Client: The target is a sulfurtransferase from a Legionellales bacterium.

Target sequence: MIKEISSSEAYGILQESVDAVLIDVRTKMEYEYVGHPKDSIHIALKEPPEWKTFSSFVHDVSSLLKEKFPDVGDLPSIKIFLICRSGKRSSEAALLLEADGYKYLFNVYDGFEGDKNINGHRNLINGWRFSNLPWEQN

Starting nanobody, numbered sequentially: QVQLVESGGGLVQAGGSLRLSCAASGSVFRIHLAGWYRQAPGKQRELVAAITYDGTTDYADSVKGRFTLSRDNAKNTVYLQMNSLKPEDTAVYYCNVRLIDEYWGQGTQVTVSS

Co-folded model of the target and the binder:
């Protein structure tokens, strides 16, 4: 049900697909100040200080999809790509959407910043930015 | 649901070689990141080498040029070739793999005698 793909694989599919969306589930501060994938939509899964999954998350995704794809009669048929820092929050987000009946879910397992390297630094072994994919800051 | 089987540790003379293996079994679809950590008595656990699914490697400075990390994705197995071993390499070596969650091996002792 949920497909694990790299940032590069996700970008390739997103460029070729009409009924697809990339949702960044990181905090607002991460999205704004660390940066985010170009053309991504921000719907936070959780925020500090509570770090609890918002009960509204699935509803907010559904509302986004209705607004973005008004001519699509079957929302579960839309390809939903989920990204966070390094794959864990986005996996949780994908599981919530799967439980709500969404069928085409993709977890971007290396995330926006990727895994830490030997020195504890991100963006140096995998991830959206490491892969030189389009990104921006607000 | 994922089990790691480590092998290849033991006692070796300084200058010798060992090859560590770590095979993942169970509900394994894709290992996104795999590597080896080591912990010597009284020291903190340190990352020795890591390899991504696509084959990008990173090594601790202390092992560069001596250790080579590789993976066989079809067998879900990671290998650490350790050459030119030094007494300072003596430690318990732990396999670590990340799928969605992170999994650890039980550790294998490597002892390098002078």
């Amino acid at each position: 049900m949920i497909k694990e793909i790299s940032s590069s694989e996700a970008y390739g599919i997103l460029q070729e697909s009409v009924d697809a969306v990339l949702i960044d589930v990181r905090t607002k501060m991460e999205y704004e100040y660390v940066g985010h994938p170009k053309d991504s939509i921000h719907i936070a899964l959780k925020e500090p200080p509570e770090w609890k999954t918002f009960s509204s998350f699935v509803h907010d995704v559904s509302s986004l999809l209705k607004e973005k794809f008004p001519d699509v009669g079957d929302l579960p048929s839309i390809k939903i790509f989920l990204i966070c820092r390094s794959g864990k929050r986005s996996s949780e987000a994908a599981l919530l959407l799967e439980a709500d009946g969404y069928k085409y879910l993709f977890n971007v397992y290396d995330g926006f910043e990727g895994d830490k390297n030997i020195n504890g630094h991100r963006n140096l072994i995998n991830g959206w930015r490491f892969s030189n994919l389009p990104w921006e800051q607000n | 649901q994922v089990q790691l089987v480590e092998s290849g540790g033991g006692l070796v003379q300084a200058g010798g070689s060992l090859r560590l293996s770590c095979a993942a079994s169970g509900s394994v679809f894709r290992i996104h990141l795999a590597g080896w950590y080591r912990q010597a008595p009284g020291k903190q656990r340190e990352l020795v080498a890591a390899i991504t699914y696509d084959g990008t490697t990173d090594y601790a400075d202390s092992v560069k040029g001596r250790f080579t990390l590789s993976r066989d994705n079809a067998k879900n197995t990671v290998y650490l070739q350790m050459n030119s071993l030094k007494p300072e390499d003596t430690a318990v070596y732990y396999c670590n793999v990340r799928l969605i969650d992170e999994y650890w091996g039980q550790g294998t002792q490597v002892t390098v005698s002078s």

Consultant: All structures and effects on binding here are computational calls from a structure prediction model, not measurements.

Client: The first step is L33P with T56V. The binder's Leu33, in CDR1, rests against the target's Asp115, and Thr56, in CDR2, grazes the target's Ile125. What happens?

Consultant: Predicted affinity falls, so the starting design remains the running best. The variant cannot be placed reliably on the target. Proline may distort the backbone, but this step does not separate the two changes.

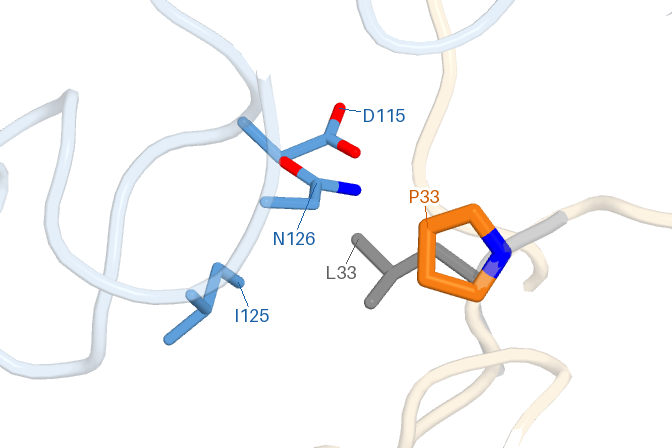
L33P is overlaid on the earlier pose near target Asp115, Ile125 and Asn126, with the old side chain gray, the new one orange and target residues blue. Throughout, dashed lines are the polar contacts of just the one model drawn; the description keeps to bonds found in a majority of the models.

Client: What about L33D with R98Y? Leu33 contacts target Asp115, while Arg98 in CDR3 forms a salt bridge with that aspartate and hydrogen bonds to the target backbone at Ser86 and Tyr109.

Consultant: The pair scores below the running best and is dropped. The binder shifts: Asp33 pairs with target Lys88 but lies near the like charge of Asp115, and Tyr98 leans on Lys88. Despite some new packing elsewhere, binder Arg30 loses its salt bridge to target Glu9, and binder His32 leaves target Glu4 and Tyr109. Adding an acid while removing a positive charge probably suits the Asp115 region poorly.

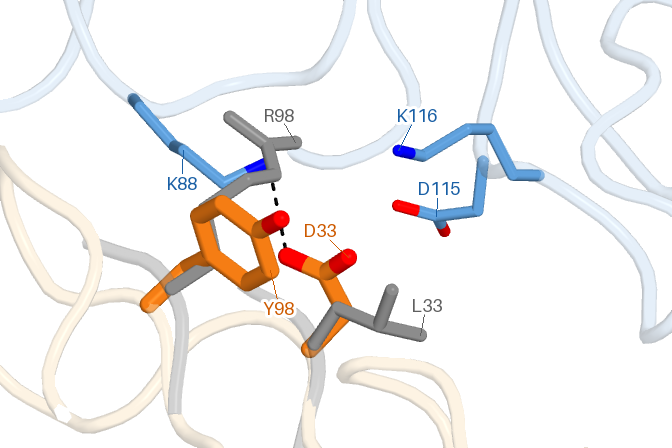
R98Y and L33D are shown near target Lys88, Asp115 and Lys116, with the old binder overlaid on the new pose.

Client: How do H32F and T56V fare? His32 in CDR1 lies against target Glu4 and Tyr109, and Thr56 only brushes target Ile125.

Consultant: They are expected to enhance affinity, and both enter the running best. Phe32 keeps the histidine's partners, Val56 settles against target Ile125 and Phe130, and binder Arg30 gains a hydrogen bond to Tyr109. Swapping threonine's hydroxyl for a methyl plausibly suits that hydrophobic patch, though neither change can be credited alone.

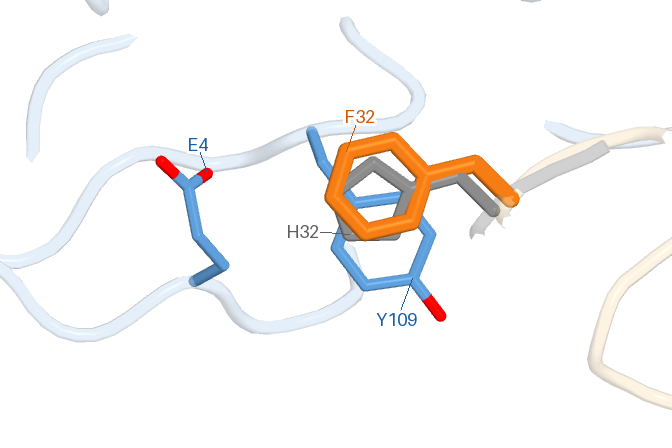
H32F is shown with target Glu4 and Tyr109.

Client: What does R98L do? Arg98 packs and pairs with target Asp115, and bonds to the backbone of target Ser86 and Tyr109.

Consultant: The modelled interaction gets much weaker, so Arg98 stays. No dependable pose emerges. Leucine offers neither a charge nor side-chain hydrogen bonds, which likely accounts for the loss.

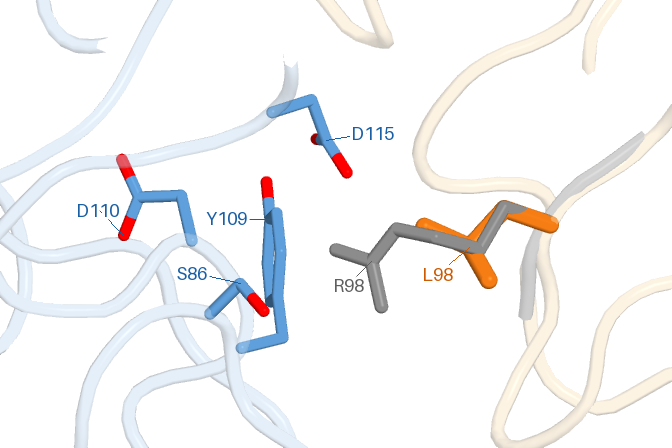
R98L is overlaid on the earlier pose beside target Ser86, Tyr109, Asp110 and Asp115.

Client: And F29N with Y53T? Phe29 in CDR1 sits against target Glu4, and Tyr53 in CDR2 hardly reaches target Tyr109.

Consultant: Predicted affinity is about the same, and neither change is kept. Asn29 skims Glu4, Thr53 stays marginal to Tyr109, and binder Arg30 gains a hydrogen bond to the Glu4 backbone. Neither aromatic ring seems essential, although opposing effects could cancel.

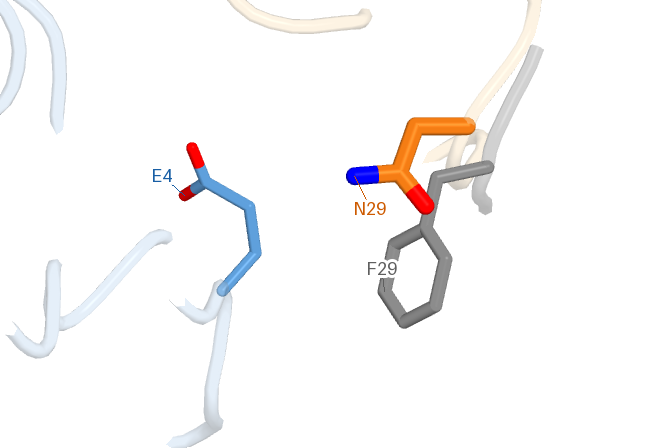
F29N is shown with target Glu4.

Client: Next is Y53F with D58N, both in CDR2. Tyr53 lightly touches target Tyr109, while Asp58 lies against target Ile118 and hydrogen bonds to its backbone.

Consultant: This step is predicted to destabilize the complex greatly and is discarded. The binder's placement becomes uncertain. Asparagine may accept that backbone hydrogen bond less well than aspartate, but the missing tyrosine hydroxyl could also matter.

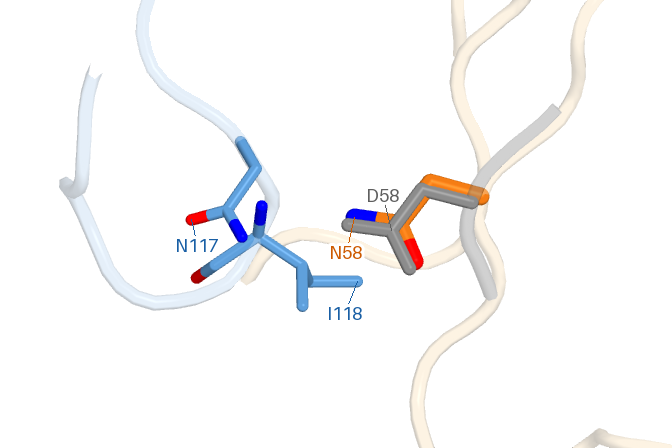
D58N is overlaid on the earlier pose near target Asn117 and Ile118.

Client: What follows from V56M with R98S? Val56 meets target Ile125 and Phe130, and Arg98 engages target Asp115, Ser86 and Tyr109.

Consultant: Predicted affinity falls sharply, leaving the running best unchanged. There is no trustworthy pose to inspect. Losing arginine is the likely cause, given R98L, though the longer methionine may also fit poorly.

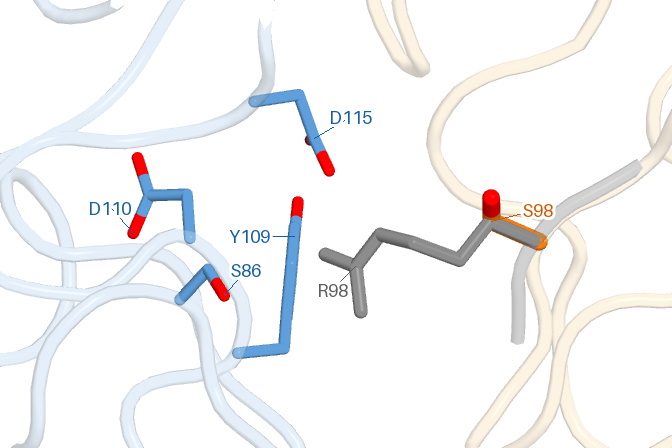
R98S is overlaid on the earlier pose beside target Ser86, Tyr109, Asp110 and Asp115.

Client: How about D101G? Asp101 in CDR3 makes a salt bridge with target Lys88.

Consultant: It is expected to reduce affinity, so Asp101 is retained. Gly101 has no lasting contact with the target. Binder Arg98 also loses its bond to the target's Ser86 backbone, and binder Ile100 comes away from target Ser91. Besides removing a charge pair, glycine may loosen the loop.

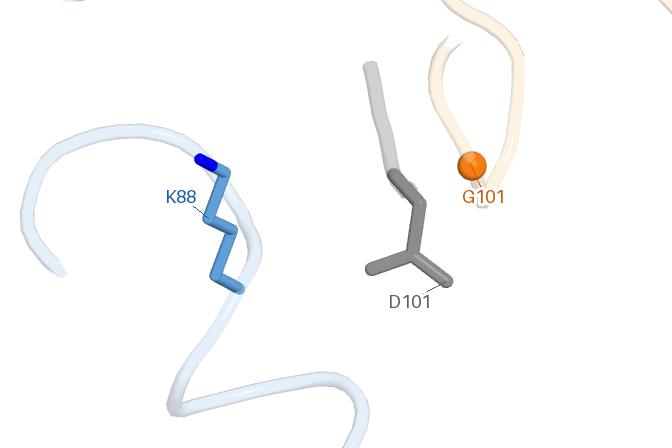
D101G is shown with target Lys88.

Client: What about D54E? Asp54 in CDR2 has no consistent partner on the target.

Consultant: The modelled interaction gets stronger, and Glu54 joins the running best. It forms a hydrogen bond with target Tyr109. The charge is the same, so the extra methylene probably supplies reach that aspartate lacks.

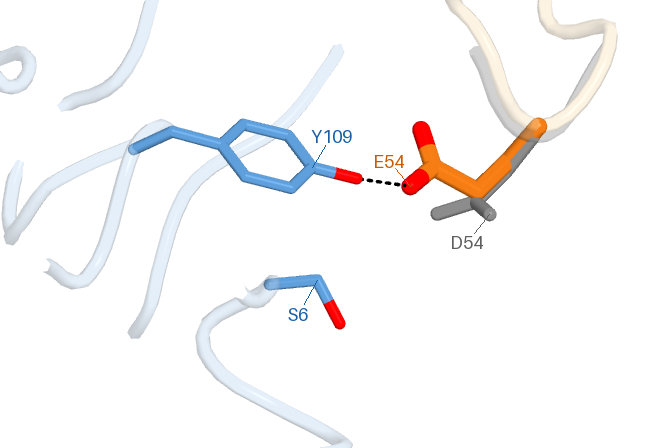
D54E is shown with target Ser6 and Tyr109.

Client: And L33A, at the leucine that rests on target Asp115?

Consultant: It scores far below the running best and is set aside. The pose is too uncertain to assign contacts. Since this change comes alone, it suggests that leucine fills space beside Asp115 that a methyl group cannot.

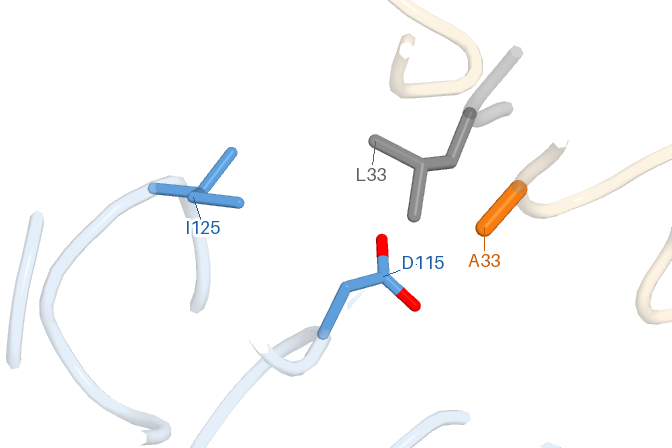
L33A is shown with target Asp115 and Ile125.

Client: Next come T52I and Y59S in CDR2. Thr52 nestles against target Ile125 and Asn126, and Tyr59 just grazes target Ile118.

Consultant: Together they are expected to reduce affinity greatly, and neither is carried forward. The model finds no convincing arrangement. Isoleucine may be too bulky or too nonpolar for the threonine's site, but the serine could share the blame.

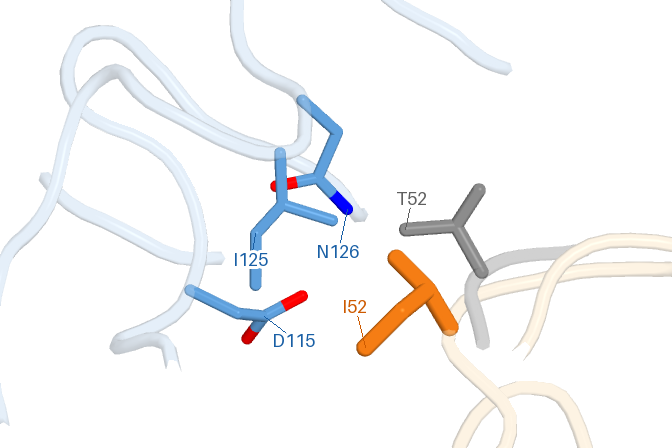
T52I is shown with target Asp115, Ile125 and Asn126.

Client: What happens with F29L and Y59L? Phe29 contacts target Glu4, and Tyr59 is at the fringe of target Ile118.

Consultant: Predicted affinity rises, making this the running best. Leu29 has no stable target contact, and Leu59 only brushes Ile118. The contacts do not explain the gain or show which change produces it.

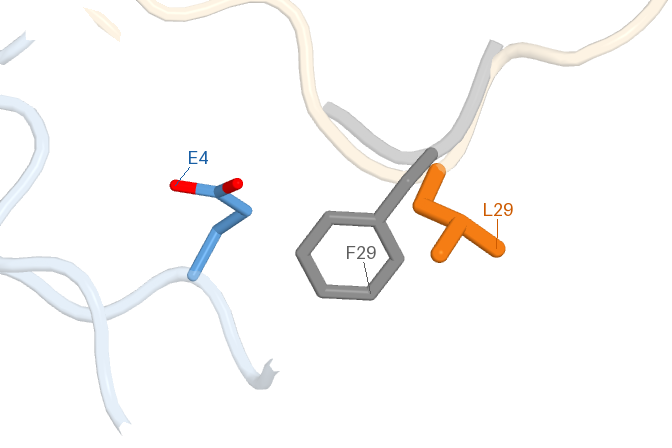
F29L is shown with target Glu4.

Client: How do F32Y and D101K fare? Phe32 lies against target Glu4 and Tyr109, and Asp101 pairs with target Lys88.

Consultant: They are predicted to destabilize the complex severely, so both are dropped. Tyr32 keeps the packing and adds a hydrogen bond to Glu4, while Lys101 finds no steady partner. Reversing the charge that faced Lys88 is the likelier cause, consistent with D101G, but the tyrosine's own effect is unknown.

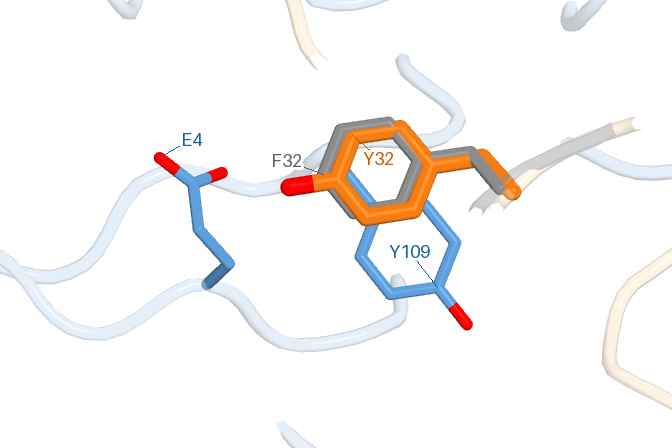
F32Y is shown with target Glu4 and Tyr109.

Client: What does L33N do? Leu33 still sits against target Asp115.

Consultant: The modelled interaction gets far weaker, and leucine stays. The variant has no reliable placement. Asparagine is close to leucine in size but polar, so the position seems to need hydrophobic character as well as bulk. That also fits the alanine, proline and aspartate variants.

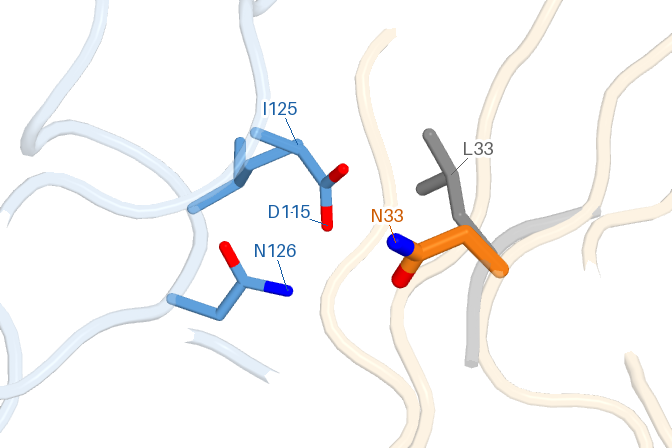
L33N is overlaid on the earlier pose near target Asp115, Ile125 and Asn126.

Client: And L29D? Leu29 makes no persistent contact with the target.

Consultant: It scores above the running best and is kept. Asp29 has no steady partner either, so the contacts leave this unexplained. A charged side chain may simply suit an exposed loop position.

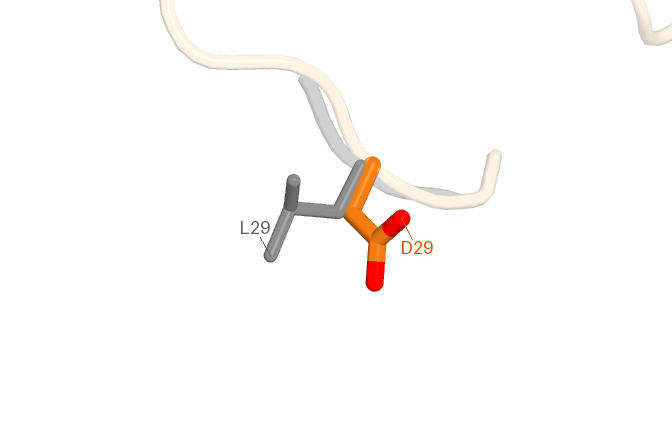
L29D is shown with no target residue close enough to draw.

Client: Which design is best overall?

Consultant: The one carrying F29D, H32F, D54E, T56V and Y59L. It scores far above the start, and its interface is predicted with confidence.

Final sequence: QVQLVESGGGLVQAGGSLRLSCAASGSVDRIFLAGWYRQAPGKQRELVAAITYEGVTDLADSVKGRFTLSRDNAKNTVYLQMNSLKPEDTAVYYCNVRLIDEYWGQGTQVTVSS

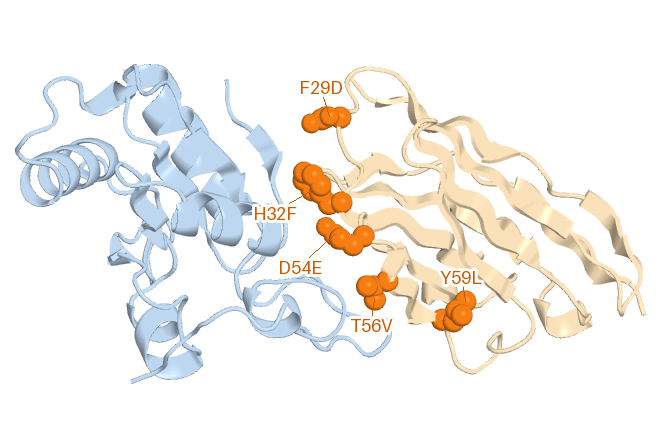
The whole final complex is shown with the target pale blue, the binder pale orange and side chains that differ from the start as orange spheres.

Client: What does this target want from a binder?

Consultant: The predictions favor meeting target Asp115 with the positive charge of Arg98 and the hydrophobic bulk of Leu33. Around target Tyr109, they favor aromatic Phe32 and the longer acid Glu54, alongside Arg30, which also pairs with target Glu9. Compact Thr52 and nonpolar Val56 cover the target's Ile125, Asn126 and Phe130. Asp58 accepts a hydrogen bond from the backbone of target Ile118, framework Leu47 lies against that same residue, and Ile100 meets target Ser91.

They also favor an acid at binder position 101, although its salt bridge to target Lys88 is not among the final model's contacts, and aspartate at 29 for unclear reasons. They disfavor replacing Arg98, making position 33 small or polar, and putting glycine at 101. D101K, D58N and T52I deserve caution too, though each appears only alongside another change.